# Designing a nanobody against a Bacillus DUF6941 protein

An arginine flanked by two leucines sits on a strand of our target, a DUF6941 family protein from Bacillus. Its side chain offers a greasy stem and a charged tip, so it can suit either a nonpolar or a polar partner.

Target sequence: MPRISSFMYCAIDDEGNNEMTTSINPDYIPGNYTFYSTFSIVDLKADRSYLLRLEFKDPNEEQVFITEDQKLESPVEDKVKKKHVGVLVNFEYKNVPLKQEGLYTTAVYVDNELIGDFTIPVYKGREDNE

Starting nanobody (VHH): QVQLVESGGGLVQAGGSLRLSCAASGFTFSVYDMYWYRQAPGKEREWVAAINSGGSSTRYADSVKGRFTISRDNAKNTVYLQMNSLKPEDTAVYYCNVNMYSFNGDYKEYWGQGTQVTVSA

Computed backbone of the complex, before any changes:
Amino acid sequence: MPRISSFMYCAIDDEGNNEMTTSINPDYIPGNYTFYSTFSIVDLKADRSYLLRLEFKDPNEEQVFITEDQKLESPVEDKVKKKHVGVLVNFEYKNVPLKQEGLYTTAVYVDNELIGDFTIPVYKGREDNE
Amino acid sequence: QVQLVESGGGLVQAGGSLRLSCAASGFTFSVYDMYWYRQAPGKEREWVAAINSGGSSTRYADSVKGRFTISRDNAKNTVYLQMNSLKPEDTAVYYCNVNMYSFNGDYKEYWGQGTQVTVSA
């Protein structure tokens, strides 16, 4: 059973760098925003394929979006004969509608099984301008 | 390949009822929210109803609230629209819809071919 060994959200900071973040802080809510995640899926069998699917849910557990199934292709191991491999996934949350503040969740499915869900708080930026 | 096939349309008198079905294949139906839309001749397609993946949450357009009920059977990969108290203004082609993001960031909409509902006065 493949598992996620790490997961992080990333966003573009004030200096234009894409950095790990613990929250998404839009200037306005509601609005459409772009951010990122990166995660590792480990304990994949090297000689088979898997289907990856992501679902993003709002604070009321309503679906914001869900992806199509993506074939997860193991790297070619022409010099190392491993039975189990890992892959690094980078995902762009492109132009995602964020309609309210609160805790959003990415759910990760491999072969239709939920293998993890990961929270990102979303709060309007610069609320403490005092 | 994602496929959606609507059925159950037909001719019915005002005040009557119809039940539409949408058979889904080519994706894992039970994890996707499903939608019904309709399009009357010469008008833009309009949203009618939505149901979440588990079937616990439903939403309706104001024009159909109290008359239409969306439901799903995840074991049969089918979404339904029960239409009661039908009015001539409900005359339209009814479409089943599912939407997905690709991993390239592209938004993809999948539609059935539609089923005609005609409500006579």

All structures and binding outcomes here are computer predictions, not measurements. Numbering runs sequentially along each chain, without an antibody scheme.

The starting binder leans mainly on two loops. In CDR1, Val31 and Tyr32 lie against that arginine, target Arg53, and against target Ile66. In CDR3, Tyr101 pairs its backbone with target Ile66 and Glu68, while Phe103 rests among target Leu52, Leu54, Thr67, Gln70 and Phe91. Each step makes replacements in the running best, initially this binder.

## Step 1: Thr28→Met/Tyr32→Ile

Predicted affinity class for this pair: compromised. The variant has no reliable pose. Neither new CDR1 side chain can reproduce the old hydrogen bonds, from Thr28 to target Asn112 and from Tyr32 to the backbone of target Thr67, which may explain the setback.

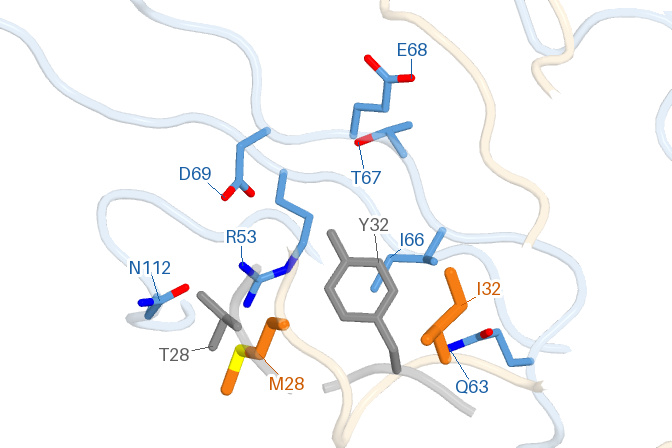
Tyr32→Ile/Thr28→Met near target Arg53, Thr67 and Asn112, with old side chains gray, new ones orange and target residues blue. Dashes in these pictures mark polar contacts in a single prediction; the text counts only contacts that most of the models share.

## Step 2: Asp33→Asn/Tyr101→Phe/Ser102→Gly/Phe103→Leu

By the model's reckoning, this variant is a weaker binder than the running best. Again the pose is uncertain. Leucine offers less surface than Phe103 to the target's hydrophobic patch, and glycine may loosen CDR3, but no replacement can be singled out.

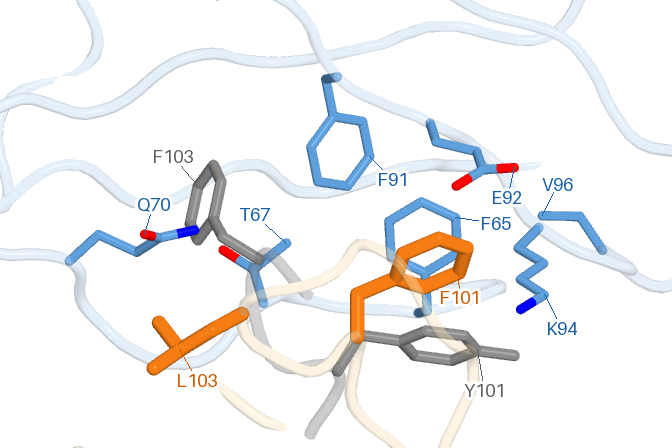
Tyr101→Phe/Phe103→Leu near target Phe65, Thr67 and Phe91.

## Step 3: Asn99→Asp/Tyr101→Arg

Our calculations indicate that this pair strongly favors complex formation, and it becomes the running best. Binder Arg101 keeps the tyrosine's backbone pairing and its packing on target Phe65 and Thr67, and adds a hydrogen bond to the backbone of target Lys94. Arginine's long reach suits such a bond. Binder Phe103 also gains contact with target Arg53, while position 99 still only grazes target Ile66. Arg101 is the likelier contributor, though it is not tested alone.

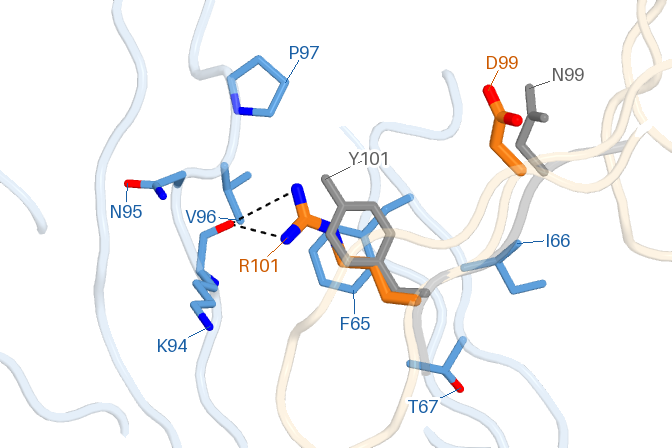
Tyr101→Arg/Asn99→Asp near target Phe65, Ile66 and Lys94.

## Step 4: Asp33→Ser/Phe103→Tyr

Predicted affinity class for these replacements: compromised. Binder Ser33 largely loses contact with target Gln63. Tyr103 keeps most of its packing and gains hydrogen bonds to target Thr67 and the backbone of Leu52 through Leu54. These may not repay the cost of burying a hydroxyl, or the loss at 33 may dominate.

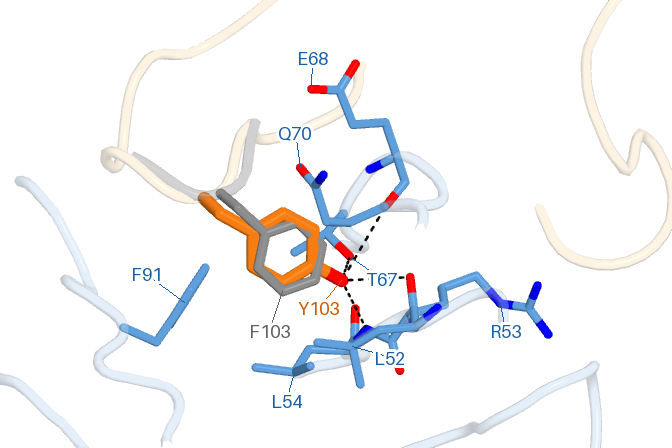
Phe103→Tyr among target Leu52, Arg53, Leu54, Thr67 and Phe91.

## Step 5: Thr28→Ala/Val31→Asp

The model rates this variant a stronger binder than the running best, and both replacements carry forward. Binder Asp31 gives up packing on target Ile66 but forms a salt bridge with target Arg53, a plausible source of the gain. Position 28 is by now marginal, whether threonine or alanine.

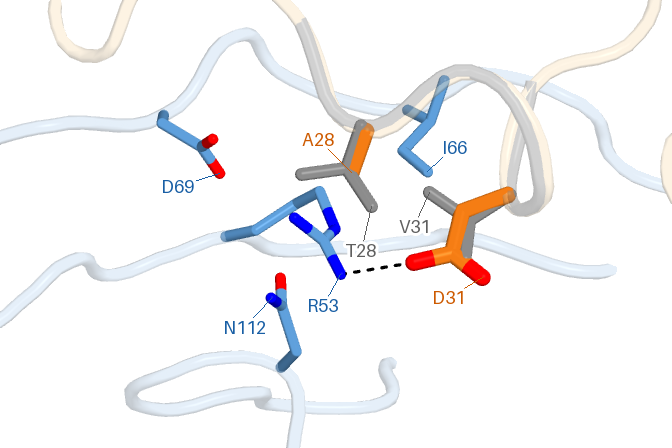
Val31→Asp/Thr28→Ala near target Arg53, Ile66 and Asn112.

## Step 6: Asp31→Gln/Ser102→Asn

Our calculations indicate that this pair favors complex formation, so it is kept. Binder Gln31 loses both the salt bridge and the packing with target Arg53, retaining its backbone bond to target Gln63. Binder Asn102 settles against target Glu68, which serine only brushed. The contacts do not fully explain the gain, but the salt bridge appears dispensable.

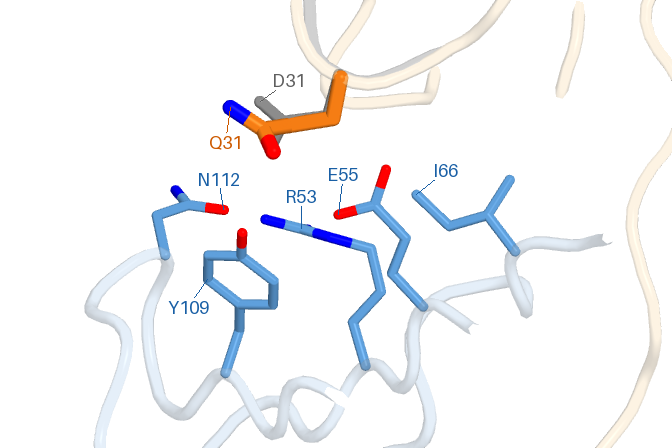
Asp31→Gln near target Arg53, Glu55 and Tyr109.

## Step 7: Gln31→Met/Asp99→Asn/Phe103→Trp/Tyr107→Leu

Predicted affinity class for this set: improved, making it the running best. Binder Met31 lays its flexible, nonpolar chain against target Arg53 and Tyr109. Trp103 covers the hydrophobic patch, extends to target Arg53 and hydrogen-bonds to the backbone of target Glu68. Binder Tyr32 trades packing on that arginine for a hydrogen bond. Position 99, asparagine again, stays marginal, and 107 makes no lasting contact, so the gain probably comes from 31, 103 or both.

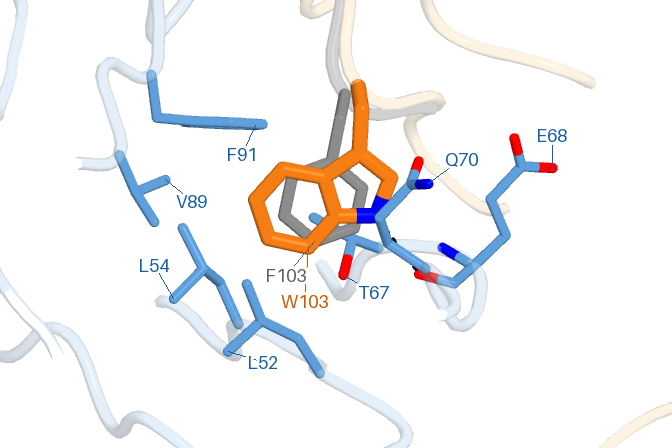
Phe103→Trp among target Leu52, Leu54, Glu68 and Phe91.

## Step 8: Arg101→Leu/Asn102→Gln

By the model's reckoning, this variant binds much more weakly than the running best. Binder Leu101 preserves the packing and backbone pairing, but its side chain cannot hydrogen-bond to the backbone of target Lys94. Gln102 adds contact with target Glu68, so the missing bond is the more obvious suspect.

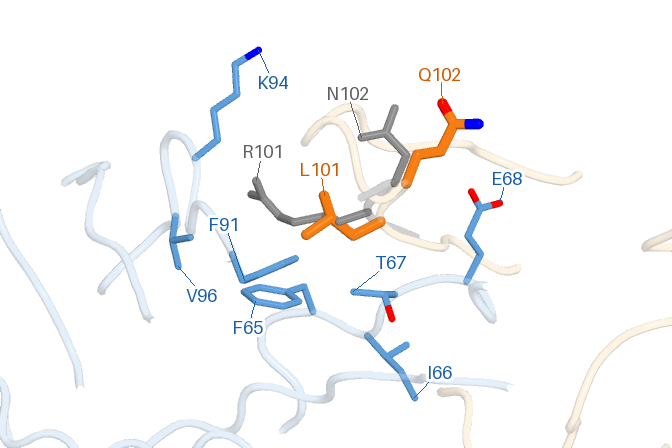
Arg101→Leu/Asn102→Gln near target Phe65, Glu68 and Lys94.

## Step 9: Asn104→Phe/Gly105→Arg

Our calculations indicate that this pair strongly disfavors complex formation. No trustworthy pose emerges. Both original CDR3 residues only skim target Glu92 and Lys94, but asparagine and glycine suit tight turns, so their replacement may distort the loop.

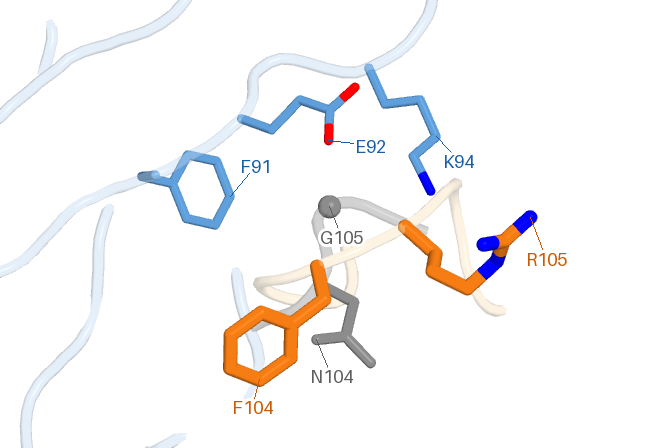
Gly105→Arg/Asn104→Phe laid onto the earlier design's pose, near target Phe91, Glu92 and Lys94.

## Step 10: Tyr32→Met/Arg101→His

Predicted affinity class for this pair: severely compromised. Binder Met32 still touches target Ile66 but loses the hydrogen bonds to target Arg53 and Thr67. The shorter His101 loses the bond to target Lys94. New contacts elsewhere, including binder Tyr110 with target Glu68, apparently do not compensate.

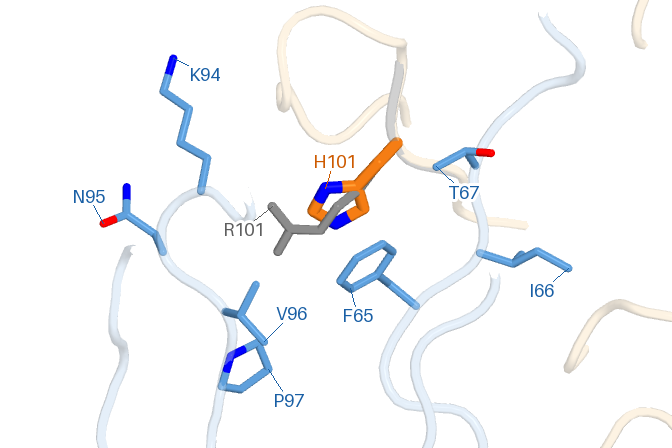
Arg101→His near target Phe65, Thr67 and Lys94.

## Step 11: Tyr32→His/Gly105→Phe

The model makes this variant a far weaker binder than the running best. Binder Phe105 gains broad contact with target Phe65, Phe91, Tyr93, Lys94 and Val96. However, His32 lacks the tyrosine's hydrogen bonds, and binder Arg101 loses its hold on target Thr67 and Lys94. The new ring may crowd the arginine aside.

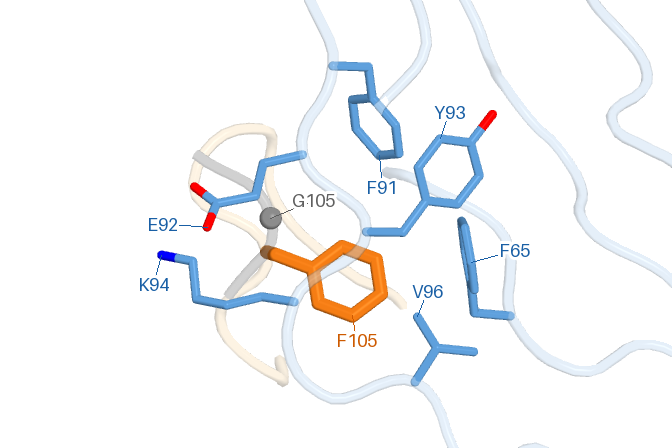
Gly105→Phe among target Phe65, Phe91, Tyr93, Lys94 and Val96.

## Step 12: Trp103→Asn/Asp106→Gln

Our calculations indicate that this pair disfavors complex formation. Small, polar Asn103 leaves the target's hydrophobic patch, packing only against target Gln70. Neutral Gln106 still touches target Lys94 but loses the salt bridge that binder Asp106 makes there. Either loss could account for the result.

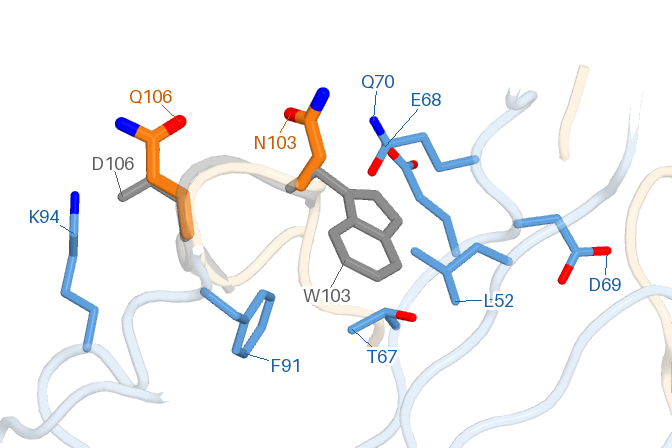
Trp103→Asn/Asp106→Gln near target Leu52, Gln70, Phe91 and Lys94.

## Step 13: Tyr32→Ile/Met100→Tyr/Arg101→Ala/Gly105→Glu

Predicted affinity class for this set: severely compromised. The variant cannot be placed with confidence. It removes the hydrogen-bonding side chains at binder positions 32 and 101 together, so it says little about Met100, which normally rests on target Glu68.

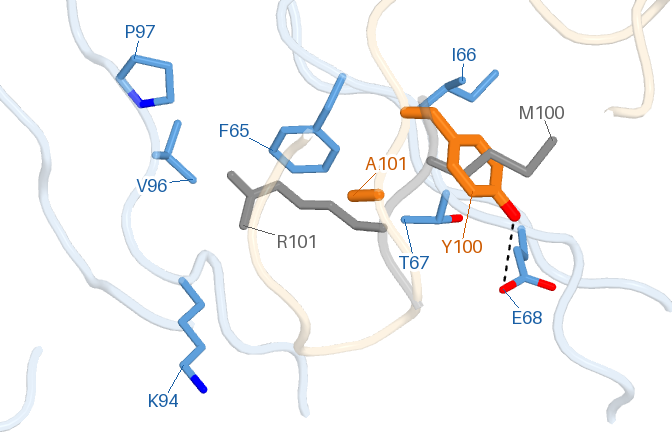
Arg101→Ala/Met100→Tyr near target Phe65, Glu68 and Lys94.

## Step 14: Tyr32→Ser/Asp33→Glu/Asn104→Thr/Asp106→Tyr

By the model's reckoning, this variant binds far less well than the running best. Binder Ser32 scarcely reaches the target, and Glu33 gives up target Gln63 while approaching the like charge of target Glu62. Tyr106 exchanges the salt bridge with target Lys94 for simple packing, and Thr104 remains peripheral. Several penalties probably add up.

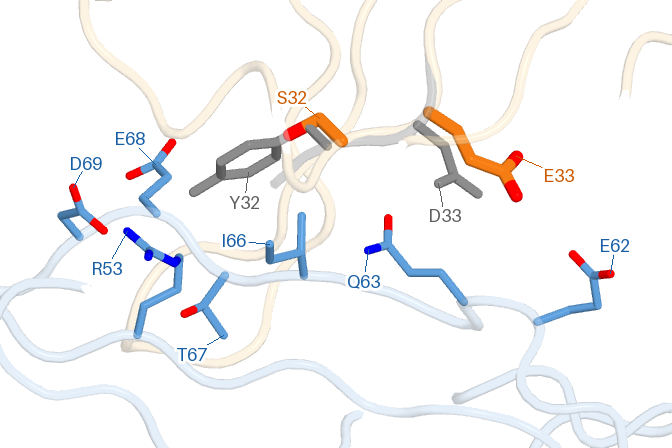
Tyr32→Ser/Asp33→Glu near target Arg53, Glu62, Gln63 and Ile66.

## Step 15: Asp33→Phe/Gly105→Ala

Our calculations indicate that this pair strongly disfavors complex formation. Binder Phe33 still lies against target Gln63 but loses the backbone hydrogen bond to it. Ala105 gains contact with target Glu92 and Lys94. The contacts hardly explain so large a drop; the loop may need glycine's backbone freedom.

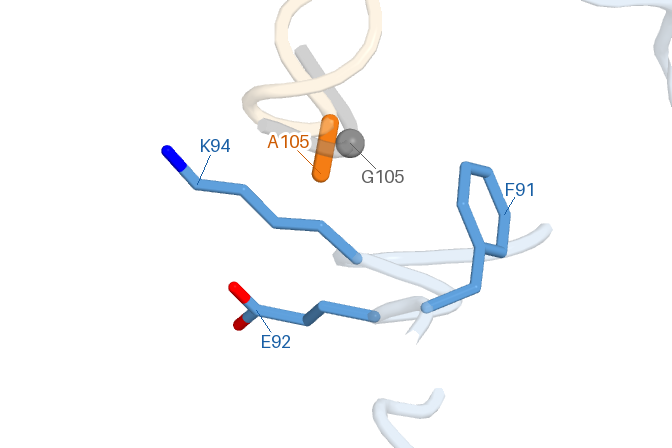
Gly105→Ala near target Phe91, Glu92 and Lys94.

## Step 16: Trp103→Asn/Gly105→Glu

Predicted affinity class for these replacements: severely compromised. Binder Asn103 has a backbone bond to target Glu68 but none of the tryptophan's packing. Glu105 presses against target Phe91 and Glu92, bringing negative charges together. Lost burial and repulsion are both plausible costs.

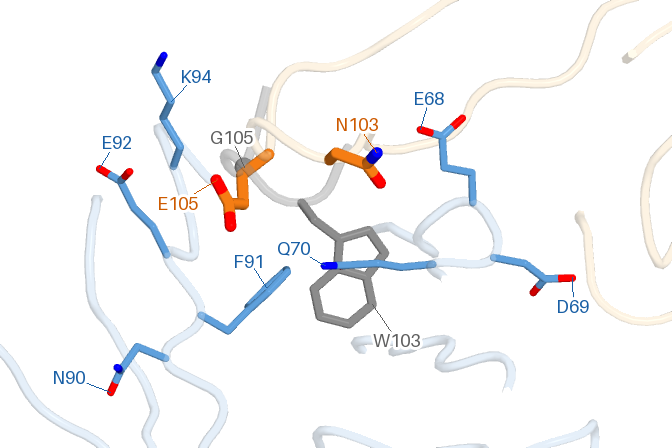
Trp103→Asn/Gly105→Glu near target Glu68, Phe91 and Glu92.

## Step 17: Tyr32→Met/Arg101→Tyr

The model judges this variant a much weaker binder than the running best. It finds no dependable pose. Restoring the binder's original Tyr101 probably forfeits the bond to target Lys94, while Met32 lacks the hydroxyl that suits target Arg53 and Thr67.

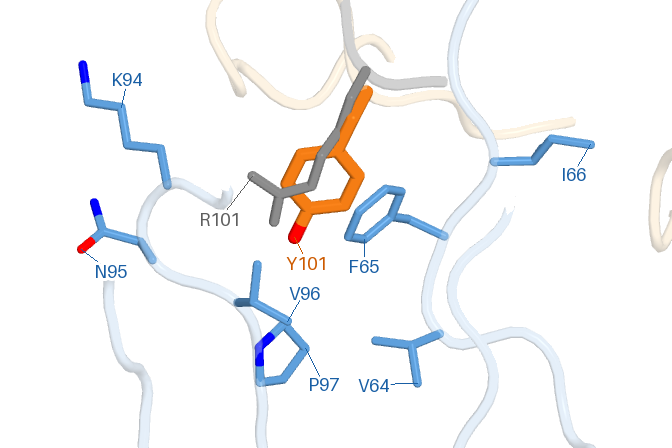
Arg101→Tyr near target Phe65, Ile66 and Lys94.

## Step 18: Arg101→Phe/Trp103→Ser

Our calculations indicate that this pair strongly disfavors complex formation. The pose is again unresolved. Binder Phe101 has no side-chain hydrogen-bond donor, and Ser103 is too small to cover the hydrophobic patch, so CDR3 probably loses both main anchors.

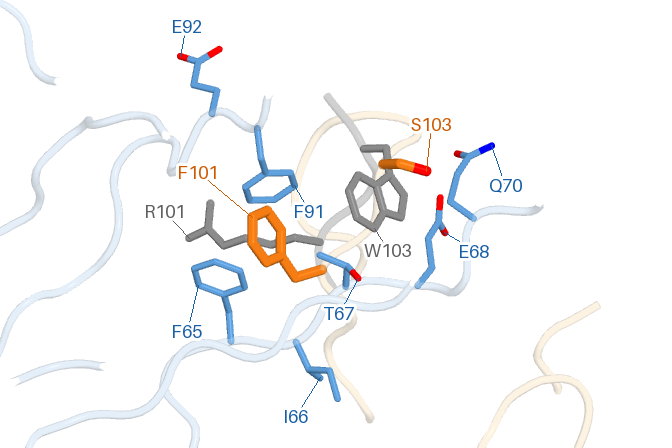
Arg101→Phe/Trp103→Ser laid onto the earlier design's pose, near target Phe65, Thr67 and Phe91.

## The resulting design

The best design overall comes from step 7. It carries Thr28→Ala/Val31→Met/Tyr101→Arg/Ser102→Asn/Phe103→Trp/Tyr107→Leu and is predicted to bind far better than the start, with a confidently modelled interface.

Final sequence: QVQLVESGGGLVQAGGSLRLSCAASGFAFSMYDMYWYRQAPGKEREWVAAINSGGSSTRYADSVKGRFTISRDNAKNTVYLQMNSLKPEDTAVYYCNVNMRNWNGDLKEYWGQGTQVTVSA

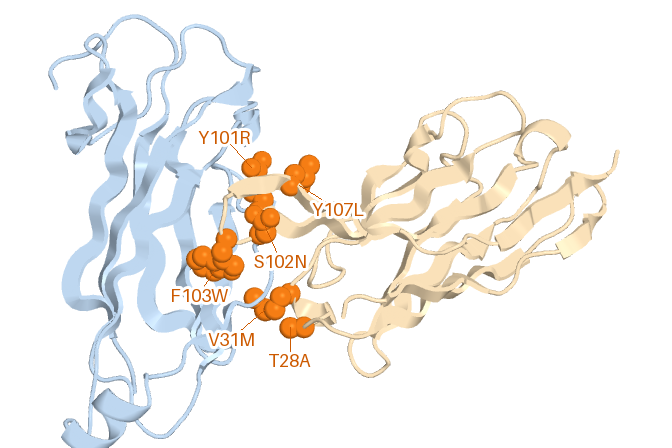
The final complex, with the target pale blue, the binder pale orange and side chains that differ from the start as orange spheres.

## What this target wants

Because replacements always come in groups, these preferences are inferences. In the binder's CDR3, the predictions favor a large aromatic at 103, tryptophan in the best design, over target Leu52, Leu54 and Phe91. They favor arginine at 101, which adds a bond to the backbone of target Lys94 to the pairing with target Ile66 and Glu68. Binder Asp106 complements the charge of that lysine, and Met100 rests on the glutamate.

In the binder's CDR1, the predictions favor Tyr32, bonded to target Arg53 and Thr67, and Asp33 against target Gln63. Position 31 is more tolerant, with methionine packing on target Arg53 and Tyr109 in the best design.

The predictions argue against small residues at binder position 103, added negative charge near target Glu62 or Glu92, and replacing binder Tyr32, Asp33, Arg101 or Gly105. Every variant lacking that glycine fares much worse, even when it gains contacts.